# An antibody Fv against cytochrome c

The target is cytochrome c from an Anaerolineales bacterium: MEALVIVDEVVTFDAWAAEQQALAAIQTPEGLGKQLATANGCTGCHSITSSPLPSAPTWFGLFGSQVELADGSVVTADEAFIKESILDPKAKEVKGYSPTIMPPYELSDEEIANITAFIASLK

The starting Fv, numbered sequentially along each chain, is: VH: QVQLQQSGAELVRPGTSVKISCKASGYDFAKHWMGWVKQRPGHGLEWIGDILPGYGVINYNEKFKGKATLTADTSSSTAYMQLSSLTSEDSAVYFCATNVKYNAYWGQGTTLTVSS VL: DIQMTQSSSSFSVSLGDRTTITCKASEDILGFLAWFQQKPGNAPRLLISGAVLLATGVPSRFSGSGSGKDYTLSITSLQTEDVATYYCQQLAEPPFTFGGGTKLEIK

Modelled complex:
């Protein structure tokens, strides 16, 4: 067992710098989007890796990709598509997945932009 | 105010089943995952599974498939966990938990004692 | 399944000290990590969500950091009420597994 006990009664510059980097990460659209995804439980259905879950399309590689819908049409997974999927999941059903298992969420335009930035980072 | 109220302690015999309830209030029960967690005395926390009550999605930890069955009744805002074929290994405190906004809310815990 | 390892099951610290608790994931969890505090007889309490976001009502002496597979909970100026067991949980992919816990004790 590797035991790490840091007994330091003085906050070092390195520790302070790490805390500032963590706080700055929250301030970015991607960081805010990650926090929203966590708070809303998105990973309970959506994979964030290349290993898919059967419940919903993976977010990995999703942004900018071509998505086949249940009606046979093909759309680009852009910001408008992601926004519509969040606000009205039943509007465009992705082939092979049921949108009836995804709740509609009431997120602001800024919150949606933040989640979209996070999804776009998953490459 | 978000609250999760669990059913009371259970003392049961091996080989039987028990159903633990978790009544939720103060938020939209149907749209939030309800998770279940096992804690034996002196042991850590084990994630059992979760359910999205209004939408019928359930995830199980493979370790608990066949042991735990998660259900929910949106009309009463109550989640249930049934534990079957009980053994002494199932003696534990069981928690329900949900995330709402940027916080987590836990039930008070239900102590299950499986006694031969 | 993603395994979560906490480096130590327990350790003793002095009041007022800075201390850190580490958590290592078997796979990249992309910051989908929560930290919980649990005192005997109570349910766990959320401290940190998304690896870095302090939960409402949690004292600012708590902070989280890390990325990839390696995450840290930091407690500055340790207080007596901080004596507890601390758990990490990954939220990247079901099953949403917990670390084994780290018990903090006062010297």
């Amino acid at each position: 067992m590797e035991a790490l006990v840091i007994v330091d009664e003085v906050v070092t510059f390195d520790a302070w710098a790490a805390e500032q980097q963590a706080l700055a990460a929250i301030q970015t659209p991607e960081g805010l989007g990650k926090q929203l995804a966590t708070a809303n439980g998105c990973t309970g259905c959506h994979s964030i890796t290349s290993s898919p879950l059967p419940s919903a399309p993976t977010w990995f590689g999703l942004f900018g990709s071509q998505v086949e819908l249940a009606d046979g049409s093909v759309v680009t997974a852009d910001e408008a598509f992601i926004k519509e999927s969040i606000l009205d999941p039943k509007a465009k059903e992705v082939k092979g997945y049921s949108p009836t298992i995804m709740p509609p969420y009431e997120l602001s335009d800024e919150e949606i932009a933040n989640i979209t930035a996070f999804i776009a980072s998953l490459k | 105010q978000v609250q999760l109220q669990q059913s009371g302690a259970e003392l049961v015999r091996p080989g039987t089943s028990v159903k633990i309830s978790c009544k939720a209030s103060g938020y939209d029960f149907a749209k939030h995952w309800m998770g279940w967690v096992k804690q034996r005395p002196g042991h850590g926390l084990e994630w059992i599974g979760d359910i999205l009550p209004g939408y019928g999605v359930i995830n199980y930890n493979e370790k608990f498939k066949g042991k735990a069955t998660l259900t929910a009744d949106t009309s009463s805002s109550t989640a249930y966990m049934q534990l079957s074929s009980l053994t002494s290994e199932d003696s534990a405190v069981y928690f329900c938990a949900t995330n709402v906004k940027y916080n987590a809310y836990w039930g008070q815990g239900t102590t299950l004692t499986v006694s031969s | 399944d993603i395994q979560m390892t906490q480096s130590s099951s327990s350790f003793s610290v002095s009041l007022g000290d800075r201390t850190t608790i580490t958590c290592k994931a078997s796979e990249d969890i992309l910051g989908f990590l929560a930290w919980f505090q649990q005192k005997p007889g109570n349910a766990p309490r959320l401290l940190i969500s998304g690896a870095v976001l302090l939960a409402t009502g949690v004292p600012s002496r708590f902070s989280g950091s890390g990325s990839g597979k390696d995450y840290t909970l930091s407690i500055t100026s340790l207080q007596t009420e901080d004596v507890a067991t601390y758990y990490c949980q990954q939220l990247a992919e079901p099953p949403f597994t917990f670390g084994g816990g780290t018990k903090l004790e006062i010297k």

Every structure and binding effect here comes from computer prediction, not from measurement.

## The CDR3 loops and their neighbours

Our first mutant has two replacements: N to W at VH position 99, and P to S at VL position 94. N99 only grazes the target's A39, while P94 rests against its G44.

The pair is predicted to be severely damaging. The complex cannot be placed reliably, so we have no new contacts to inspect. Tryptophan adds bulk and serine may loosen the loop, but we cannot separate their effects. The starting design remains the template, the best design so far, on which we build.

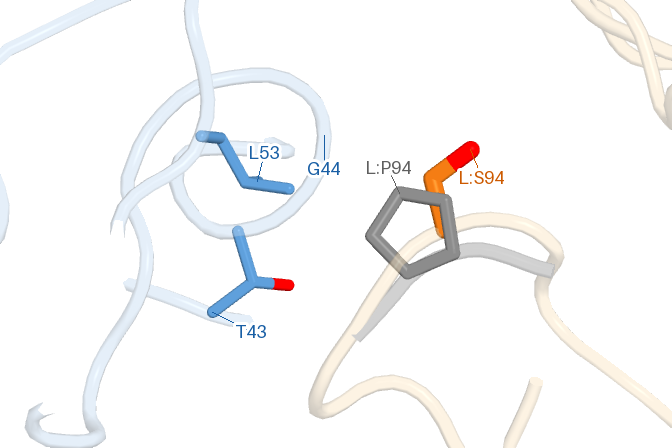
P to S at VL position 94 near target T43, G44 and L53, with the old side chain gray, the new one orange and target residues blue. Here and below, any dashes link polar atoms that lie close in one sampled model; the text counts only contacts that most of the models share.

Next comes L to Y at VL position 91, where the backbone hydrogen-bonds to target T43.

Predicted affinity decreases sharply, again without a dependable structure. A backbone bond needs no particular side chain, so perhaps the ring is hard to accommodate in these surroundings. We keep the leucine.

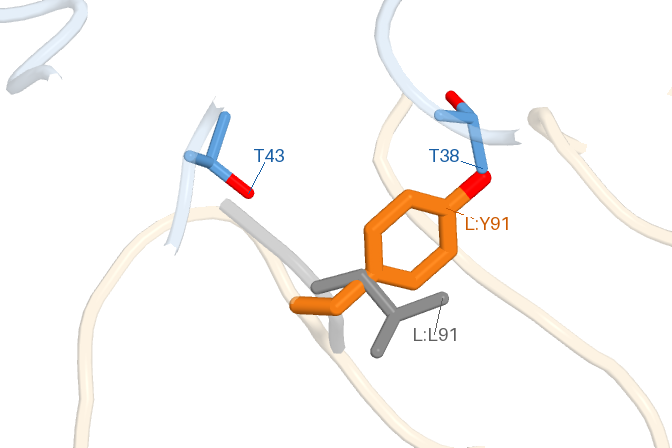
L to Y at VL position 91, overlaid on the earlier design's pose, beside target T38 and T43.

Now take K to S at VH position 101 with L to R at VL position 53. K101 just brushes target A39, and L53 lies against target Q35.

This mutant is predicted to bind far more weakly, and its placement is uncertain. One replacement removes a charge and the other puts a charge at a nonpolar contact. Either could be responsible, and neither is kept.

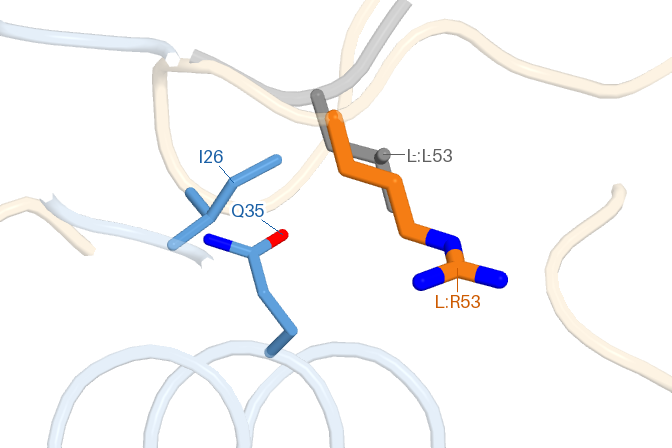
L to R at VL position 53, with target I26 and Q35.

We move to Y to V at VH position 55 and F to I at VL position 96. Y55 covers target I101, M102 and P103, while F96 meets target G44.

Together they are predicted to diminish binding greatly, leaving no trustworthy arrangement. Rings pack well against proline and flat backbone, so lost surface is a plausible cause, though we cannot say which ring matters. The template stands.

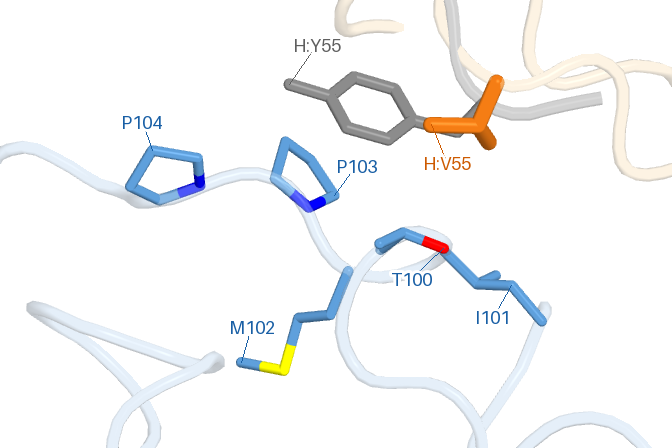
Y to V at VH position 55, beside target residues T100 through P104.

Within VL, we then have L to M at position 30 and A to E at position 92. L30 touches target I48 and makes a backbone hydrogen bond to target K34. A92 skims target T43 and I48.

The combination is predicted to weaken binding drastically and is dropped. With no reliable structure, we can only suspect that a carboxylate beside I48 is costly; the methionine may also contribute.

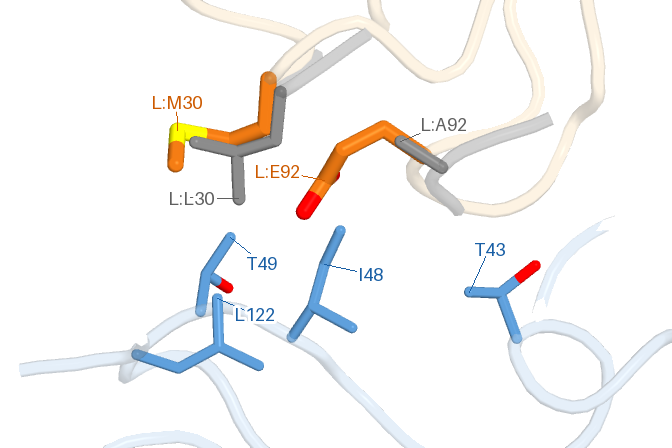
L to M at VL position 30 and A to E at VL position 92, overlaid on the earlier pose, near target T43, I48, T49 and L122.

Back at VH position 99, consider N to R alone. Recall that the asparagine hardly reaches target A39.

This mutant is predicted to bind more tightly, and it becomes the template. R99 hydrogen-bonds to the backbone of target T38, near the end of a helix. Carbonyls there often lack partners, and a long hydrogen-bond donor seems suited to reaching one.

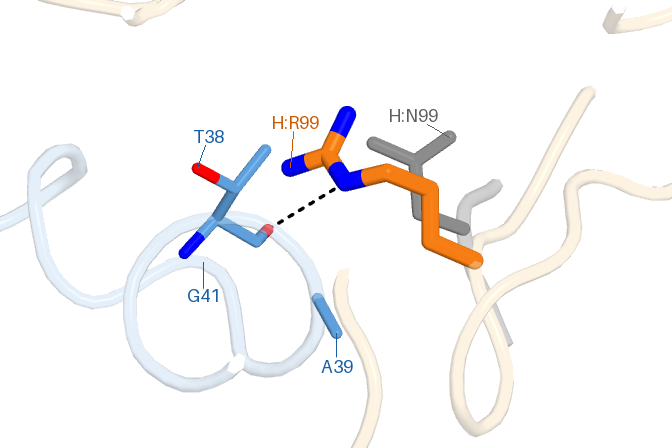
N to R at VH position 99, with target T38, A39 and G41.

## The heavy-chain face

Our next replacement is L to K at VH position 52, which sits against target P103.

It is predicted to be highly damaging, and we leave it behind. The lysine still touches P103, but the binder shifts. VH K31 gives up P103 and its hydrogen bond to the P104 backbone for a salt bridge with target E106. VH W33 moves its hydrogen bond from the backbone of target G41 to that of N40. A likely cost is placing a charge against proline's nonpolar ring.

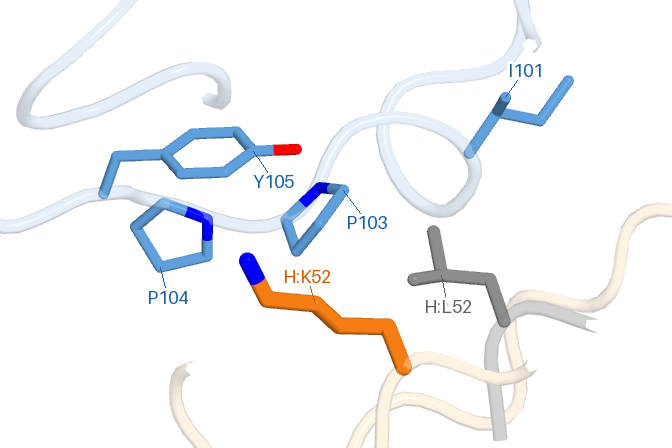
L to K at VH position 52, with target I101, P103, P104 and Y105.

Now we pair R to H at VH position 99 with Y to V at VH position 102. R99 holds the target's T38 backbone, and Y102 lies on its Q35 and A39.

Predicted affinity decreases steeply, so the template stays. Both new residues merely graze A39, and VL G50 loses its backbone hydrogen bond to target Q35. The shorter side chains apparently fail to reach the helix, though their shares of the loss are unknown.

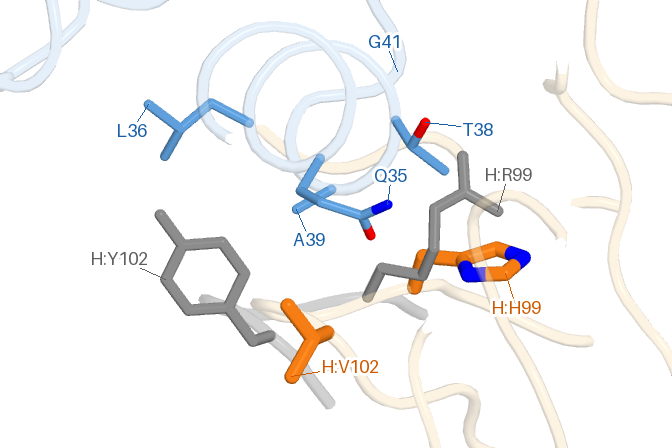
R to H at VH position 99 and Y to V at VH position 102, near target Q35, L36, T38, A39 and G41.

What about R to V at VH position 99 alone, again replacing the partner of the T38 backbone?

This is predicted to weaken binding severely, with no dependable placement. Valine has neither the length nor a side-chain donor, which supports the idea that this site rewards both. Arginine stays.

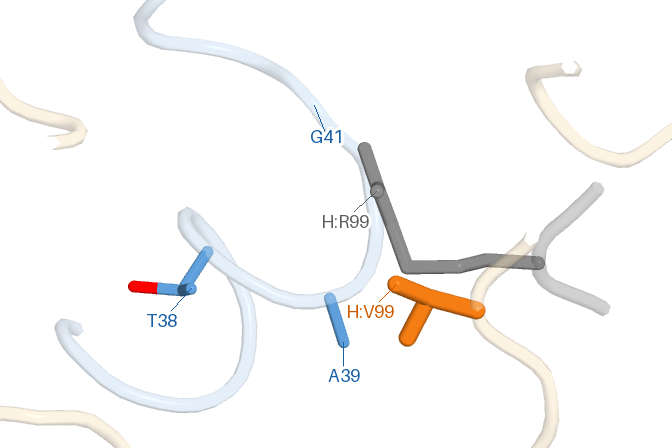
R to V at VH position 99, beside target T38, A39 and G41.

## The CDR1 loops and nearby contacts

Consider L to F at VL position 30, the residue that touches target I48 and bonds through its backbone to K34.

The replacement is predicted to be tolerated, with essentially no change. Phenylalanine preserves both contacts and also reaches target T49. There seems to be room for a ring but little reward, so the template keeps leucine.

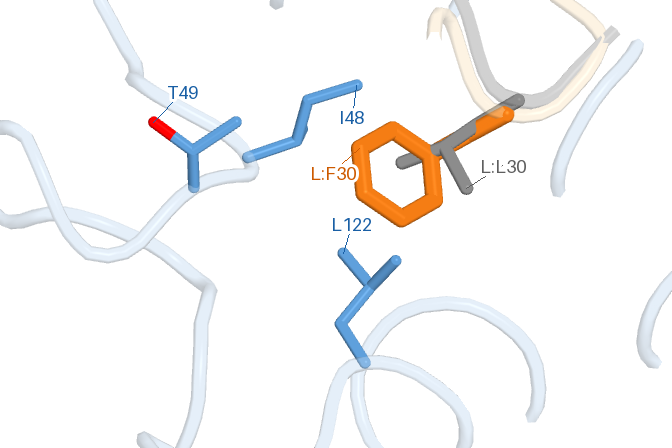
L to F at VL position 30, with target I48, T49 and L122.

The next mutant combines N to M at VH position 59 with F to M at VL position 32. N59 hydrogen-bonds to the target's G44 backbone. F32 nestles among target K34, A37, T38, T43, I48 and F118.

It is predicted to bind more weakly and is set aside. M59 touches G44 without the hydrogen bond, and M32 retains only K34, T38 and F118. VH K31 again turns to E106, and VH W33 releases its bond to G41. Both the lost polar contact and a less well filled pocket could matter.

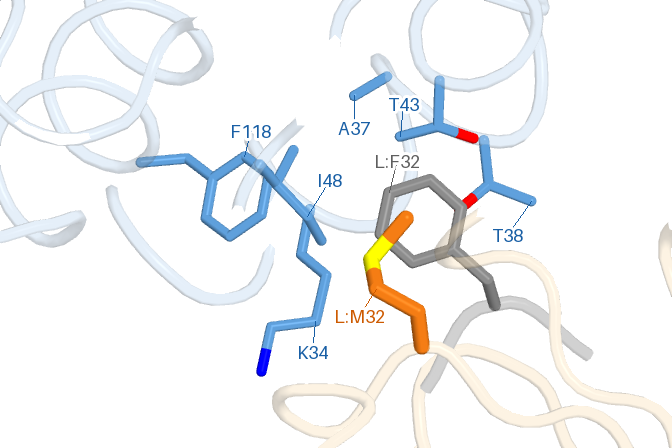
F to M at VL position 32, among target K34, A37, T38, T43, I48 and F118.

Then comes K to W at VH position 31. In the template, this lysine touches target P103 and hydrogen-bonds to the P104 backbone.

Predicted affinity decreases, and lysine stays. Tryptophan lies on both prolines but makes no hydrogen bond. Elsewhere, VH Y55 gains target T100 while VL P94 leaves G44. The added packing probably does not make up for a polar contact.

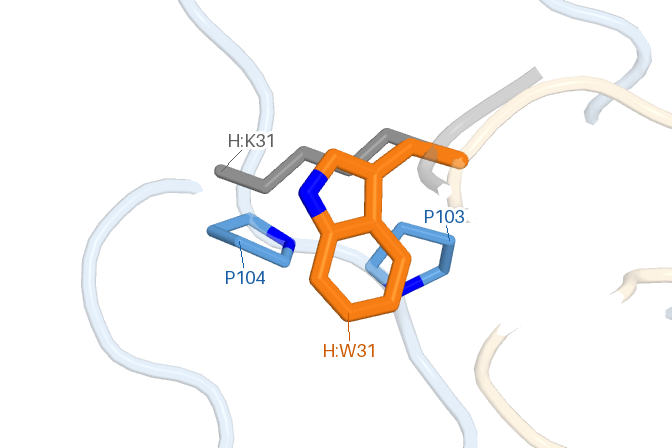
K to W at VH position 31, with target P103 and P104.

## Around light-chain CDR3

In VL, take E to S at position 93 and F to Q at position 96. E93 only brushes target T43, and F96 rests on G44.

Predicted affinity is about unchanged, so we keep the template. Both new residues just graze T43, and VL R18 picks up target A15. The F96 ring therefore looks dispensable, at least alongside S93.

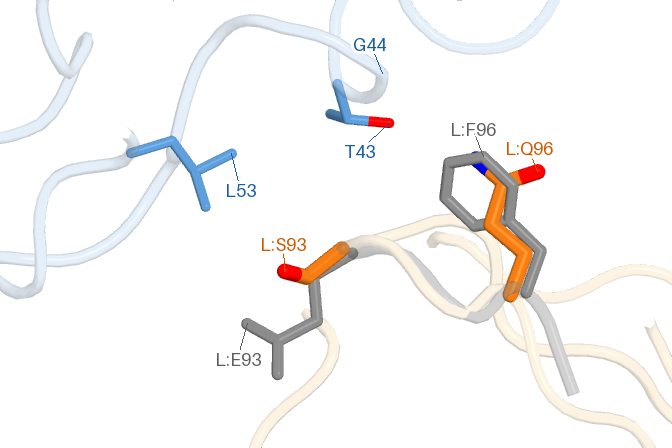
E to S at VL position 93 and F to Q at VL position 96, near target T43, G44 and L53.

Another VL pair is G to V at position 50 with E to R at position 93. The G50 backbone hydrogen-bonds to target Q35, while E93 has only its glancing contact with T43.

These replacements are predicted to boost binding, giving us a new template. V50 trades the hydrogen bond for packing against target I26, K34 and Q35. R93 hydrogen-bonds to target S47 and the backbones of S51 and P52, and lies along S51 and L53. Filling space beside the helices and reaching this loop could both help.

The binder also shifts, with VH K31 turning to E106 and VH W33 to N40. We saw that with lysine at VH position 52, so the shift alone does not explain the outcome.

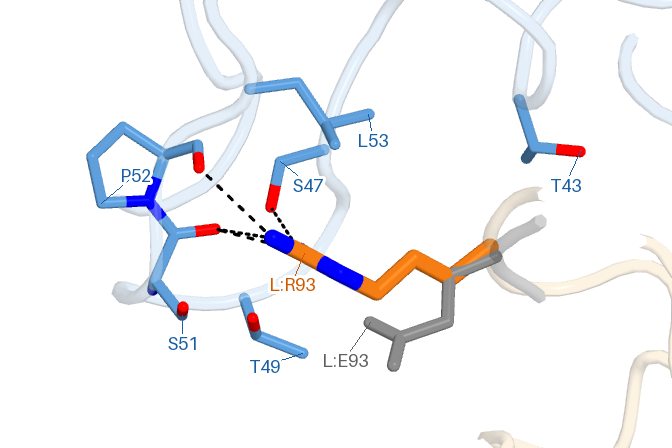
E to R at VL position 93, with target T43, S47, T49, S51, P52 and L53.

Now combine Y to L at VH position 102 with L to Y at VL position 91. Y102 currently covers target Q35, L36 and A39, and L91 makes its backbone bond to T43.

The pair is predicted to strengthen binding, and both are kept. L102 settles against Q35 and T38. Y91 retains the T43 bond while packing against T38 and hydrogen-bonding to it. VH R99 also packs against T38, and VH N59 regains its bond to G44.

Remember that Y91 alone was predicted to be very damaging in the starting design. The smaller residue at VH position 102 may make room, or the earlier replacements may have repositioned the loop. We cannot tell which.

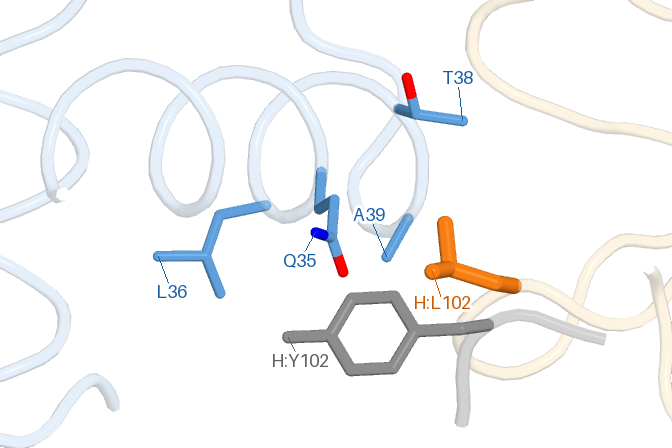
Y to L at VH position 102, beside target Q35, L36, T38 and A39.

## The whole interface

This mutant is the best overall, with a confidently modelled interface, and is predicted to bind far more tightly than the start. It carries R99 and L102 in VH, and V50, Y91 and R93 in VL.

Its sequence is: VH: QVQLQQSGAELVRPGTSVKISCKASGYDFAKHWMGWVKQRPGHGLEWIGDILPGYGVINYNEKFKGKATLTADTSSSTAYMQLSSLTSEDSAVYFCATRVKLNAYWGQGTTLTVSS VL: DIQMTQSSSSFSVSLGDRTTITCKASEDILGFLAWFQQKPGNAPRLLISVAVLLATGVPSRFSGSGSGKDYTLSITSLQTEDVATYYCQQYARPPFTFGGGTKLEIK

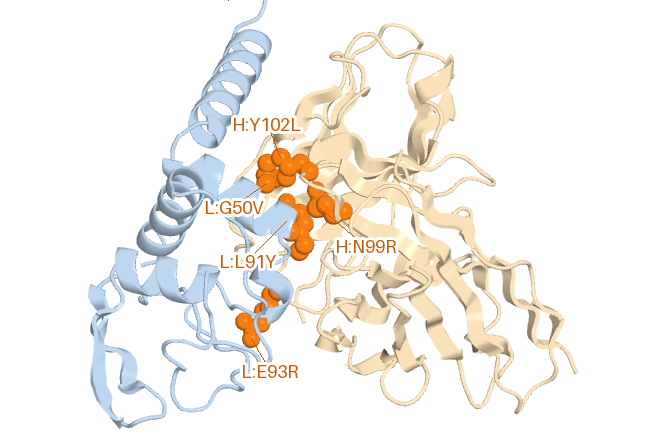
The final complex, with the target pale blue, the binder pale orange and side chains that differ from the start as orange spheres.

So what does this target want? The predictions favor close packing around its K34, Q35 and T38: a ring at VL 32, compact nonpolar residues at VL 50, VL 53 and VH 102, arginine at VH 99 and, in this setting, tyrosine at VL 91.

They favor hydrogen-bond donors facing the target's loops, with arginine at VL 93 for S47 to P52 and asparagine at VH 59 for G44. The patch from I101 to P104 suits VH L52, Y55 and V57, with VH K31 pairing with E106 at its edge.

They disfavor lysine at VH 52, tryptophan at VH 31 and valine at VH 99. Shrinking the rings at VH 55 or VL 32 is also suspect, though tested only in pairs. And as VL 91 shows, a replacement's predicted value can depend on the rest of the design.